Designing a nanobody against a Micromonospora ANTAR domain-containing protein

Let's begin with a glutamate. It sits on a helix of our target, an ANTAR domain-containing protein from Micromonospora, and it meets both backbone and side chains of our binder, a 116-residue nanobody. Every structure and outcome here comes from a computational model, so treat them as plausible predictions that nobody has checked by experiment.

The target sequence, possibly a single domain of the protein: MGTRLDTSRLPTVLVGRRAQVHVDLAAAAMMSTGDRSFSLLHLLEAERIAAEVVRANVQARTLLLDLLARERRGATPGLRALAGRAGLLA

The starting nanobody: QVQLVESGGGLVQPGGRLRLSCAASGFTFIAYVMQWYRQSPGTERELVAAISVEAGATDYGDSVKGRFTISRDNAKTTVYLEMNSLKPEDTATYYCSAMSTTTKYWGRGTQVTVSS

A model of the two together, with the target as the first chain:
Amino acid sequence: MGTRLDTSRLPTVLVGRRAQVHVDLAAAAMMSTGDRSFSLLHLLEAERIAAEVVRANVQARTLLLDLLARERRGATPGLRALAGRAGLLA
Amino acid sequence: QVQLVESGGGLVQPGGRLRLSCAASGFTFIAYVMQWYRQSPGTERELVAAISVEAGATDYGDSVKGRFTISRDNAKTTVYLEMNSLKPEDTATYYCSAMSTTTKYWGRGTQVTVSS
């Protein structure tokens, strides 16, 4: 039994802020521990909250490109699927 | 003191099922991403499954996708791994991990052996 957050009832500005918090956490982890799985999970959560973040947010897209450039497939299995949804794959 | 205690491992036949639990204490559980890793002798640890703080996002290793399910219960400060359709290749020590932006904790592991 888990807690489910329903963002369908939040004002658009609050939903955008929640998604940005996850982008910020992903960026902070890359600068601190460097854990790629942690960063990817926050980007996946940002996408769930506000899908346009991964398509339009410059910081999120930069993080995705950095993860792709240094990809170790076993560490971030879901990375390529997310990058594809964000339009970053050829 | 920080503890991550895995349980639920054991010997199981191919095609079998197991449920691993990882009981967490000594830190603010709801602030941490939770992960399961596994390692066989002579190999590097590999990510099996990961679940976000809000449990809205998961990631799975390609070899376990569709067969394993990670979940968390924040009230019990416990993360789970439901393992179905187990194969001999799933034989490994399974480790629970907790991650924040600055901190990484590991459990001691629980053995899963899939054999006839």
């Amino acid at each position: 039994m888990g807690t489910r957050l329903d963002t369908s009832r939040l004002p658009t500005v609050l939903v955008g802020r929640r998604a940005q918090v996850h982008v910020d956490l992903a960026a902070a982890a890359m600068m601190s521990t460097g854990d790629r799985s942690f960063s990817l999970l926050h980007l996946l959560e940002a996408e769930r909250i506000a899908a346009e973040v991964v398509r339009a947010n410059v910081q999120a897209r930069t993080l995705l490109l950095d993860l792709l450039a240094r990809e170790r497939r076993g560490a971030t299995p879901g990375l390529r699927a997310l990058a594809g949804r964000a339009g970053l794959l050829a | 003191q920080v503890q991550l205690v895995e349980s639920g491992g054991g010997l199981v036949q191919p095609g079998g099922r197991l449920r691993l639990s990882c009981a967490a204490s000594g830190f603010t559980f709801i602030a941490y991403v939770m992960q399961w890793y596994r390692q066989s002798p002579g190999t590097e640890r590999e990510l099996v499954a990961a679940i976000s703080v809000e449990a809205g996002a998961t990631d799975y290793g390609d070899s376990v996708k569709g067969r394993f399910t990670i979940s968390r219960d924040n009230a019990k400060t416990t993360v789970y791994l439901e393992m179905n359709s187990l194969k001999p290749e799933d034989t490994a020590t399974y480790y629970c991990s907790a991650m924040s932006t600055t901190t990484k904790y590991w459990g001691r592991g629980t053995q899963v052996t899939v054999s006839s």

Numbering runs sequentially along each chain, without an antibody scheme. Our glutamate is target Glu45, and it hydrogen bonds to Ser52 and the backbone of Ala57 in the binder's CDR2 loop. Nearby, target Phe38 and Leu41 form a hydrophobic patch under binder Val33, while CDR3 reaches target Asp35. At each step we mutate the parent, meaning the best design so far.

1. For the Ala57→Pro variant, predicted affinity for the target falls sharply relative to the parent. This CDR2 alanine rests against target Leu44 and Glu45, and its backbone hydrogen bonds to Glu45. With proline, the model cannot place the binder confidently. Proline has no amide hydrogen to donate and restricts the backbone, and either could explain the loss. We keep alanine.

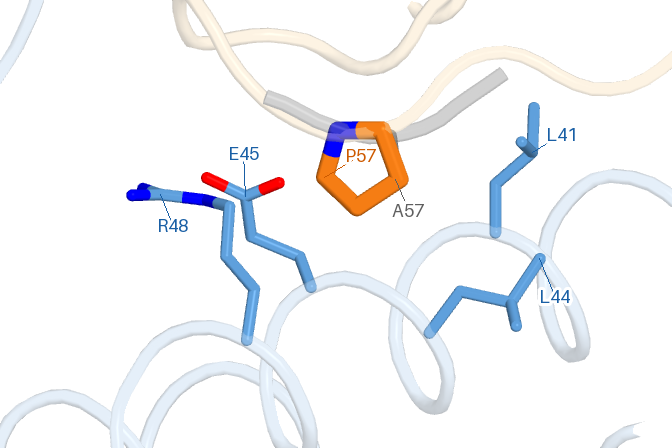
Ala57→Pro laid onto the parent's pose near target Leu44 and Glu45, with the old side chain gray, the new one orange and target residues blue. In every panel, a dashed line is a polar contact in that particular model; the text follows the consensus of the predictions, so the two can differ.

2. Introducing Ala50→Leu is expected to lower binding to the target substantially. In the parent, this CDR2 residue sets its methyl group against target Leu41, but the variant has no reliable docked arrangement. Leucine against leucine sounds attractive, yet a space that suits a methyl group may have no room for more. Alanine stays.

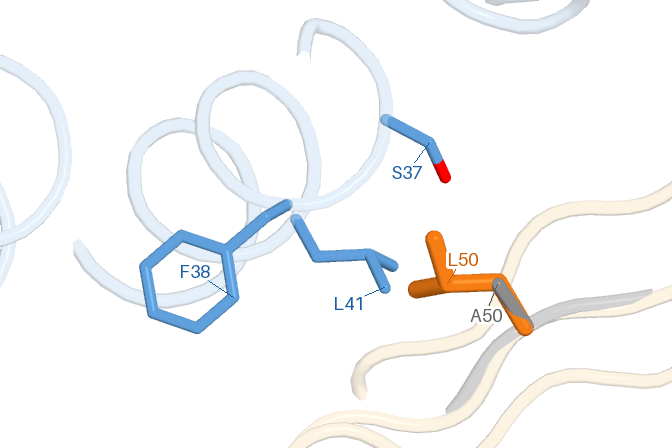
Ala50→Leu on the parent's pose, with target Ser37, Phe38 and Leu41.

3. The modelled interaction between the target and the Asp59→Ser variant suffers badly. Asp59, in CDR2, lies against target Pro77 and hydrogen bonds to the backbone of Gly78, where a loop meets a helix. The serine variant yields no trustworthy pose. Serine is shorter and uncharged, so it probably makes a poor substitute for a carboxylate accepting a backbone hydrogen bond.

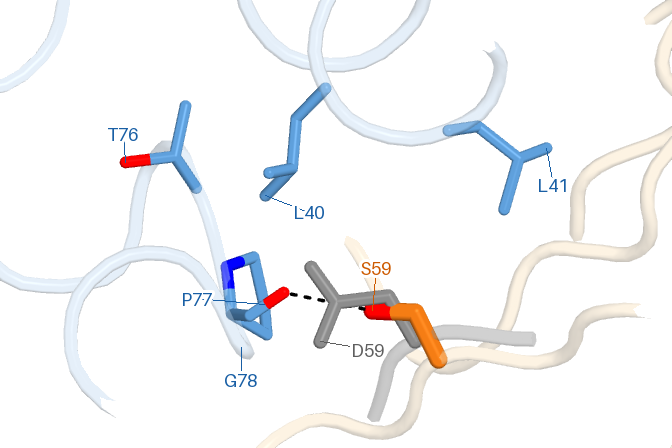
Asp59→Ser, with target Thr76, Pro77 and Gly78.

4. For the Val53→Pro variant, predicted affinity rises. Valine at this CDR2 position only grazes target His42, whereas proline packs against it. The ring may offer a better-fitting surface to the histidine, and it may also steady the loop in a shape suited to binding. We carry Pro53 forward in the new parent.

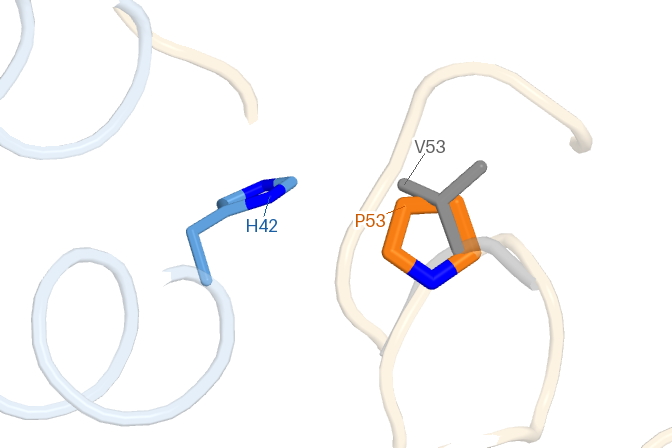
Val53→Pro beside target His42.

5. Introducing Gly56→Gln should, by the model's account, lower binding considerably. This CDR2 glycine uses its backbone to hydrogen bond with target Glu45 and Arg48. Glutamine lies against Arg48, but both bonds disappear. Glycine can adopt backbone angles that other residues find costly, and the loop may need that freedom to present its backbone. The parent stands.

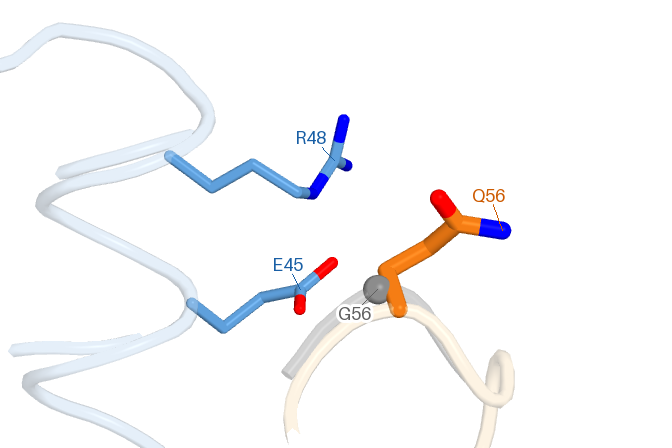
Gly56→Gln, with target Glu45 and Arg48.

6. The predicted interaction with the Ala57→Pro variant, now built on the Pro53 parent, suffers heavily. Alanine again packs against target Leu44 and Glu45 and bonds to Glu45 through its backbone, and proline again leaves the binding mode uncertain. Compare this with position 53: the same residue can help or harm within one loop, probably depending on what the backbone has to do.

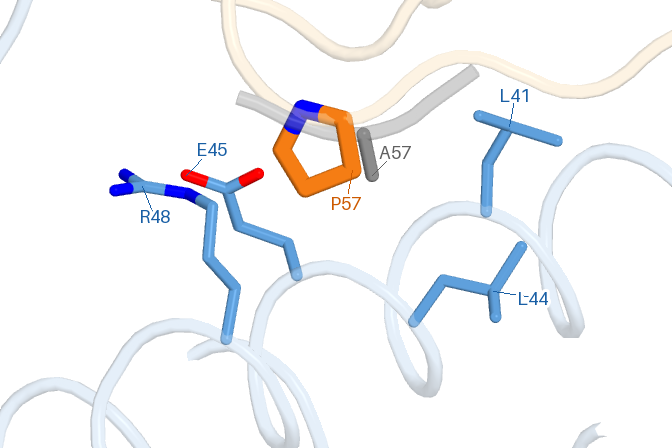
Ala57→Pro overlaid on the parent's pose, with target Leu41, Leu44, Glu45 and Arg48.

7. For the Ile51→Phe variant, computed affinity falls steeply. Ile51, in CDR2, makes only glancing contact with target Leu41, and with phenylalanine no convincing complex emerges. So small a contact doesn't explain so large a loss. Perhaps the aromatic ring disturbs the nanobody's own packing beneath the loop. We retain isoleucine.

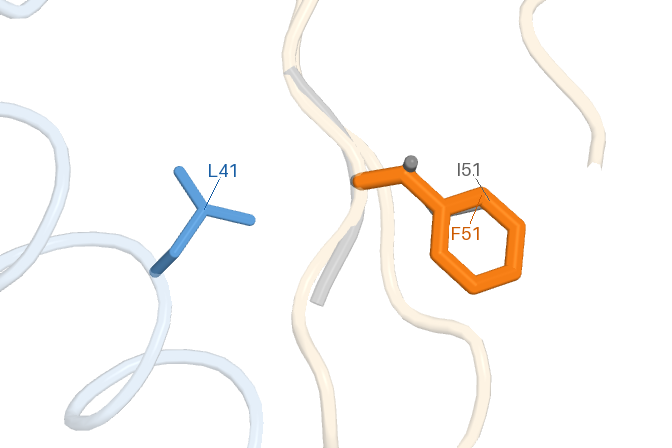
Ile51→Phe on the parent's pose, near target Leu41.

8. Introducing Glu54→Asp is predicted to lower binding. In this parent, the CDR2 glutamate forms a salt bridge with target Arg18 while sitting close to the like charge of target Glu45. Aspartate pairs with target Arg48 instead, and remains near Glu45. Meanwhile, binder Ser52 loses its hydrogen bond to Glu45. Pulling the negative charge closer to the backbone may unsettle that neighboring bond, so we keep glutamate.

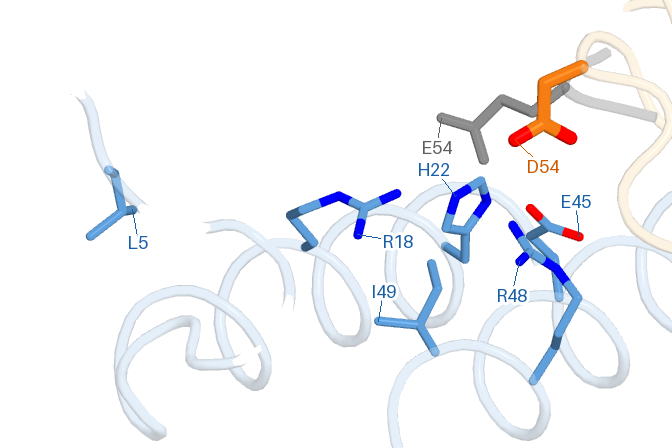
Glu54→Asp, with target Arg18, Glu45 and Arg48.

9. The modelled interaction with the Gly56→Phe variant suffers greatly. Phenylalanine packs against target Glu45 and Arg48 and preserves the backbone hydrogen bond to Arg48, but glycine's bond to Glu45 is gone. As with glutamine, we gain side-chain contact and give up a backbone bond to Glu45, which appears to be a poor exchange.

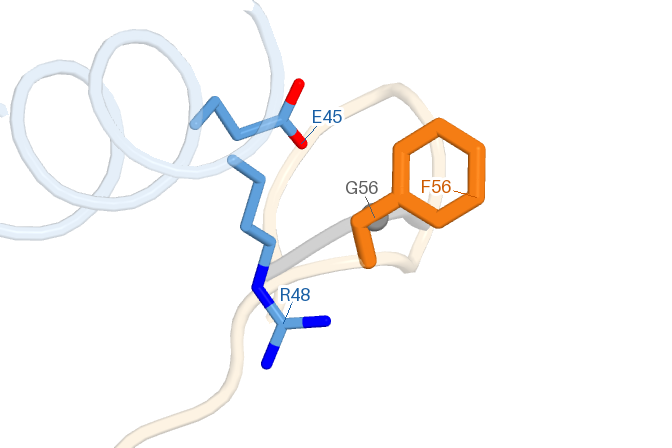
Gly56→Phe, with target Glu45 and Arg48.

10. For the Ser52→Leu variant, predicted affinity drops far below the parent's. This CDR2 serine hydrogen bonds to target Glu45, and without it the model finds no dependable pose. Leucine cannot donate a side-chain hydrogen bond, and it would put hydrophobic bulk beside a carboxylate. Both changes probably count against it, and serine stays.

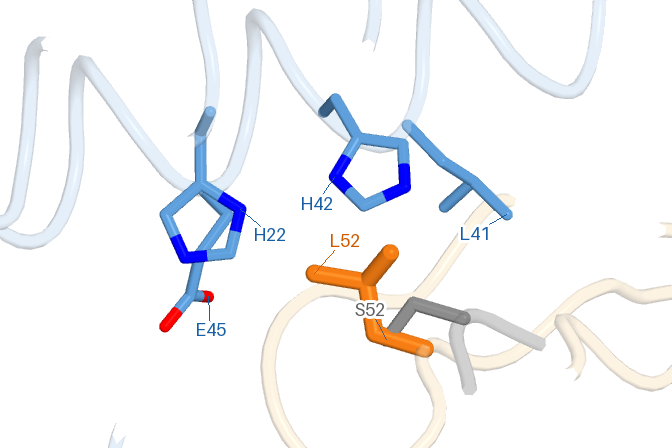
Ser52→Leu, with target His22, Leu41, His42 and Glu45.

11. Introducing Glu54→Pro is expected to lower binding severely. The parent's salt bridge to target Arg18 is no longer possible, and although the repulsion from Glu45 would go too, the variant has no well-defined binding mode. A second proline directly after Pro53 may force the loop out of the shape it needs. We leave it behind.

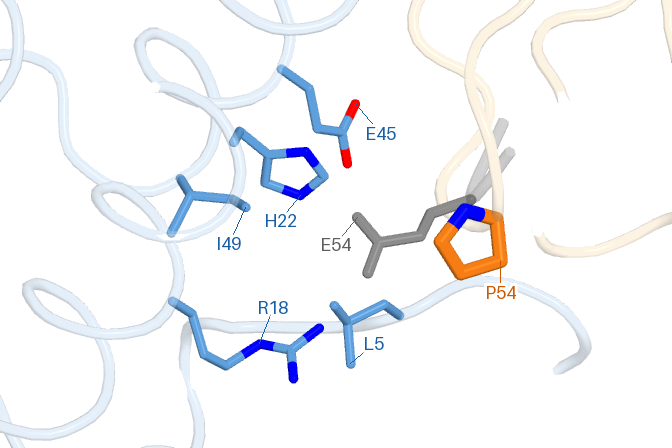
Glu54→Pro laid onto the parent's pose, with target Arg18, His22 and Glu45.

12. The computed interaction with the Ala50→Leu variant, this time on the Pro53 parent, suffers badly. Alanine's contact with target Leu41 once more gives way to a complex the model cannot resolve with confidence. Seeing this in both backgrounds strengthens the inference that space beside Leu41 is tight.

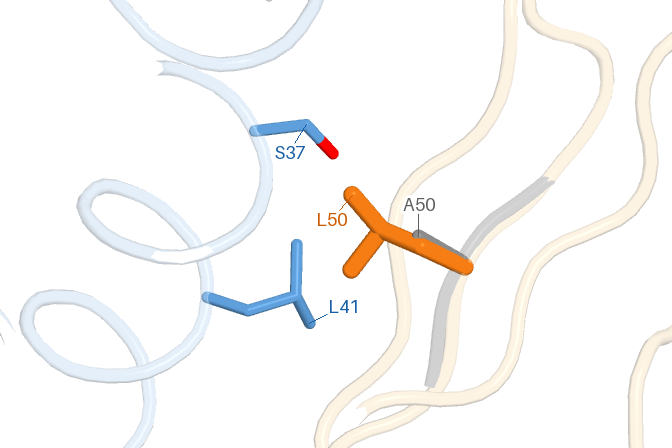
Ala50→Leu overlaid on the parent's pose, with target Ser37 and Leu41.

13. For the Gly56→Asn variant, predicted affinity falls a long way. In place of glycine's backbone bonds to target Glu45 and Arg48, we get no credible pose. Asparagine is often the best stand-in for glycine in a tight turn. That it fares poorly, like glutamine and phenylalanine, suggests this position needs glycine's small size, its flexibility, or both.

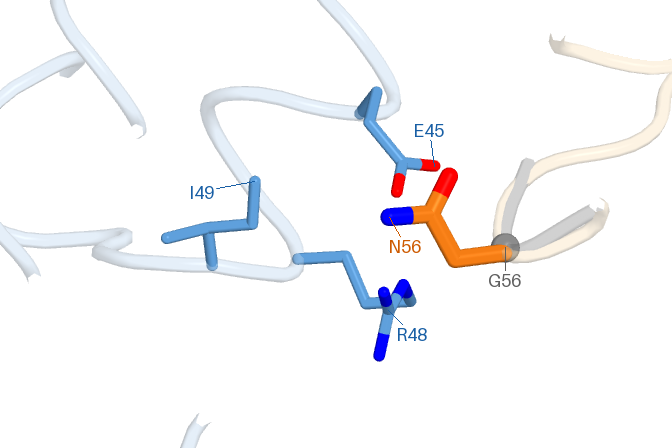
Gly56→Asn on the parent's pose, with target Glu45, Arg48 and Ile49.

14. Introducing Met99→Ser is predicted to raise binding markedly. Methionine, in CDR3, packs against target Asp35 and Phe38. Serine keeps contact with Phe38 and hydrogen bonds to Asp35, giving that carboxylate a polar partner. Elsewhere, binder framework residue Leu47 gains a backbone-to-backbone hydrogen bond with target Gly74, so the smaller side chain may let the whole nanobody settle more closely. Ser99 joins Pro53 in the new parent.

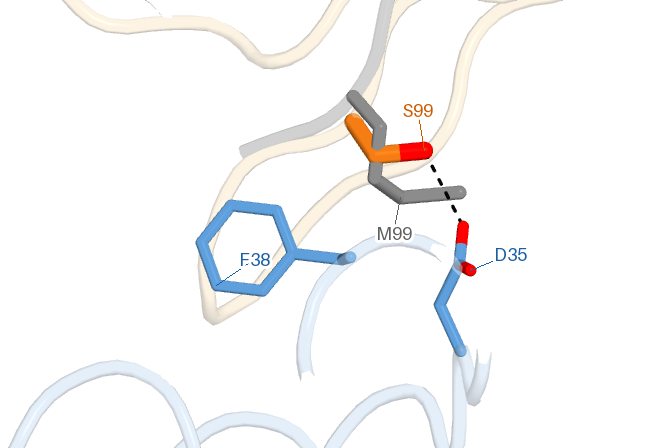
Met99→Ser, with target Asp35 and Phe38.

15. The modelled interaction with the Thr102→Glu variant is essentially unaffected. Either residue at this CDR3 position just brushes target Ser32 and Thr33, which suggests an edge position with room to vary. A salt bridge appears elsewhere, between binder Glu44 and target Arg72, but brings no clear predicted gain. We keep threonine.

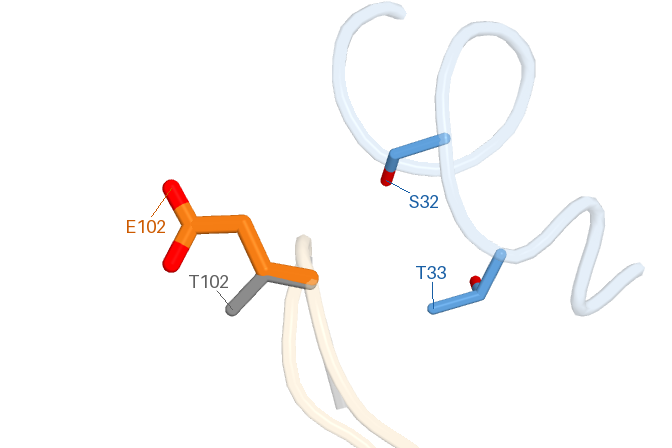
Thr102→Glu, with target Ser32 and Thr33.

16. For the Glu54→Thr variant, predicted affinity stays about level. In the current parent, Glu54 no longer pairs with target Arg18 but still sits near the like charge of Glu45. Threonine replaces that repulsion with a hydrogen bond to Glu45, while binder Ala57 loses its backbone bond to the same residue. The gain and loss plausibly cancel, and the parent is unchanged.

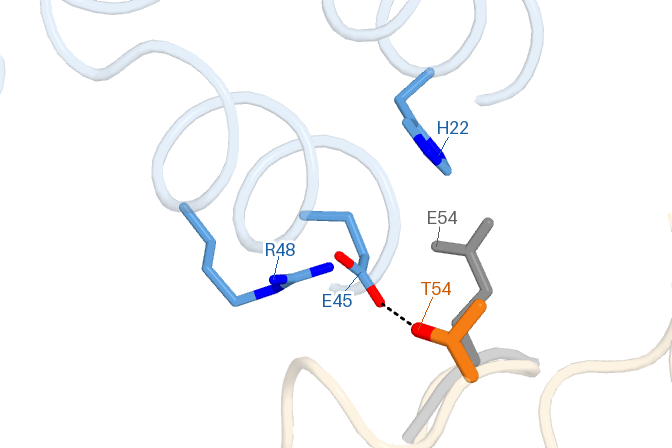
Glu54→Thr, with target His22, Glu45 and Arg48.

Our best design overall is therefore Val53→Pro/Met99→Ser. It is predicted to bind far better than the starting nanobody, and the model is confident in its interface.

The final sequence: QVQLVESGGGLVQPGGRLRLSCAASGFTFIAYVMQWYRQSPGTERELVAAISPEAGATDYGDSVKGRFTISRDNAKTTVYLEMNSLKPEDTATYYCSASSTTTKYWGRGTQVTVSS

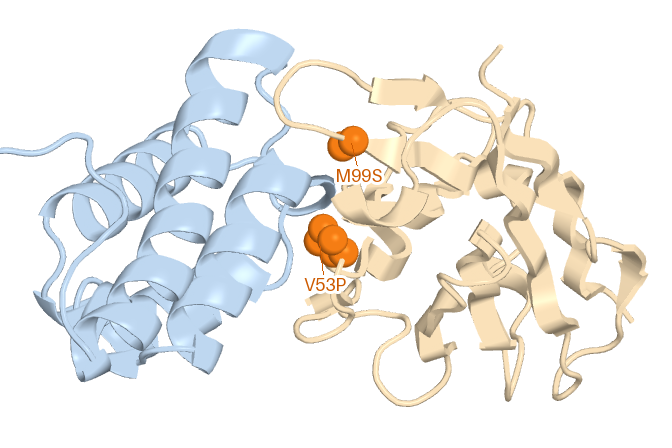
The final complex, with the target pale blue, the binder pale orange and the side chains of binder Pro53 and Ser99 as orange spheres.

So what does this target want? Around target Glu45, the predictions favor a compact CDR2 that offers hydrogen bonds: a small hydroxyl at binder position 52, glycine at 56 and alanine, with its free backbone amide, at 57. They also favor proline at 53 against target His42, a small residue at 50 against Leu41, and aspartate at 59 to meet Pro77 and the Gly78 backbone.

Around target Asp35 and Phe38, they favor a small polar side chain at binder position 99, with Lys104 supplying a salt bridge to Asp35. Other binder residues support the modelled interface but were never varied: Val33 on target Phe38 and Leu41, Gln35 on Ser37, Leu47 on Gly74, Ala75 and Pro77, and Thr101 on Leu25, Ala28, Ser32 and Phe38.

The predictions tolerate threonine at binder position 54 and glutamate at 102. They argue against extra bulk at 50, 51, 52 or 56, proline at 54 or 57, and shortening the acidic side chains at 54 or 59. Above all, they favor preserving the hydrogen bonds that CDR2 makes to target Glu45.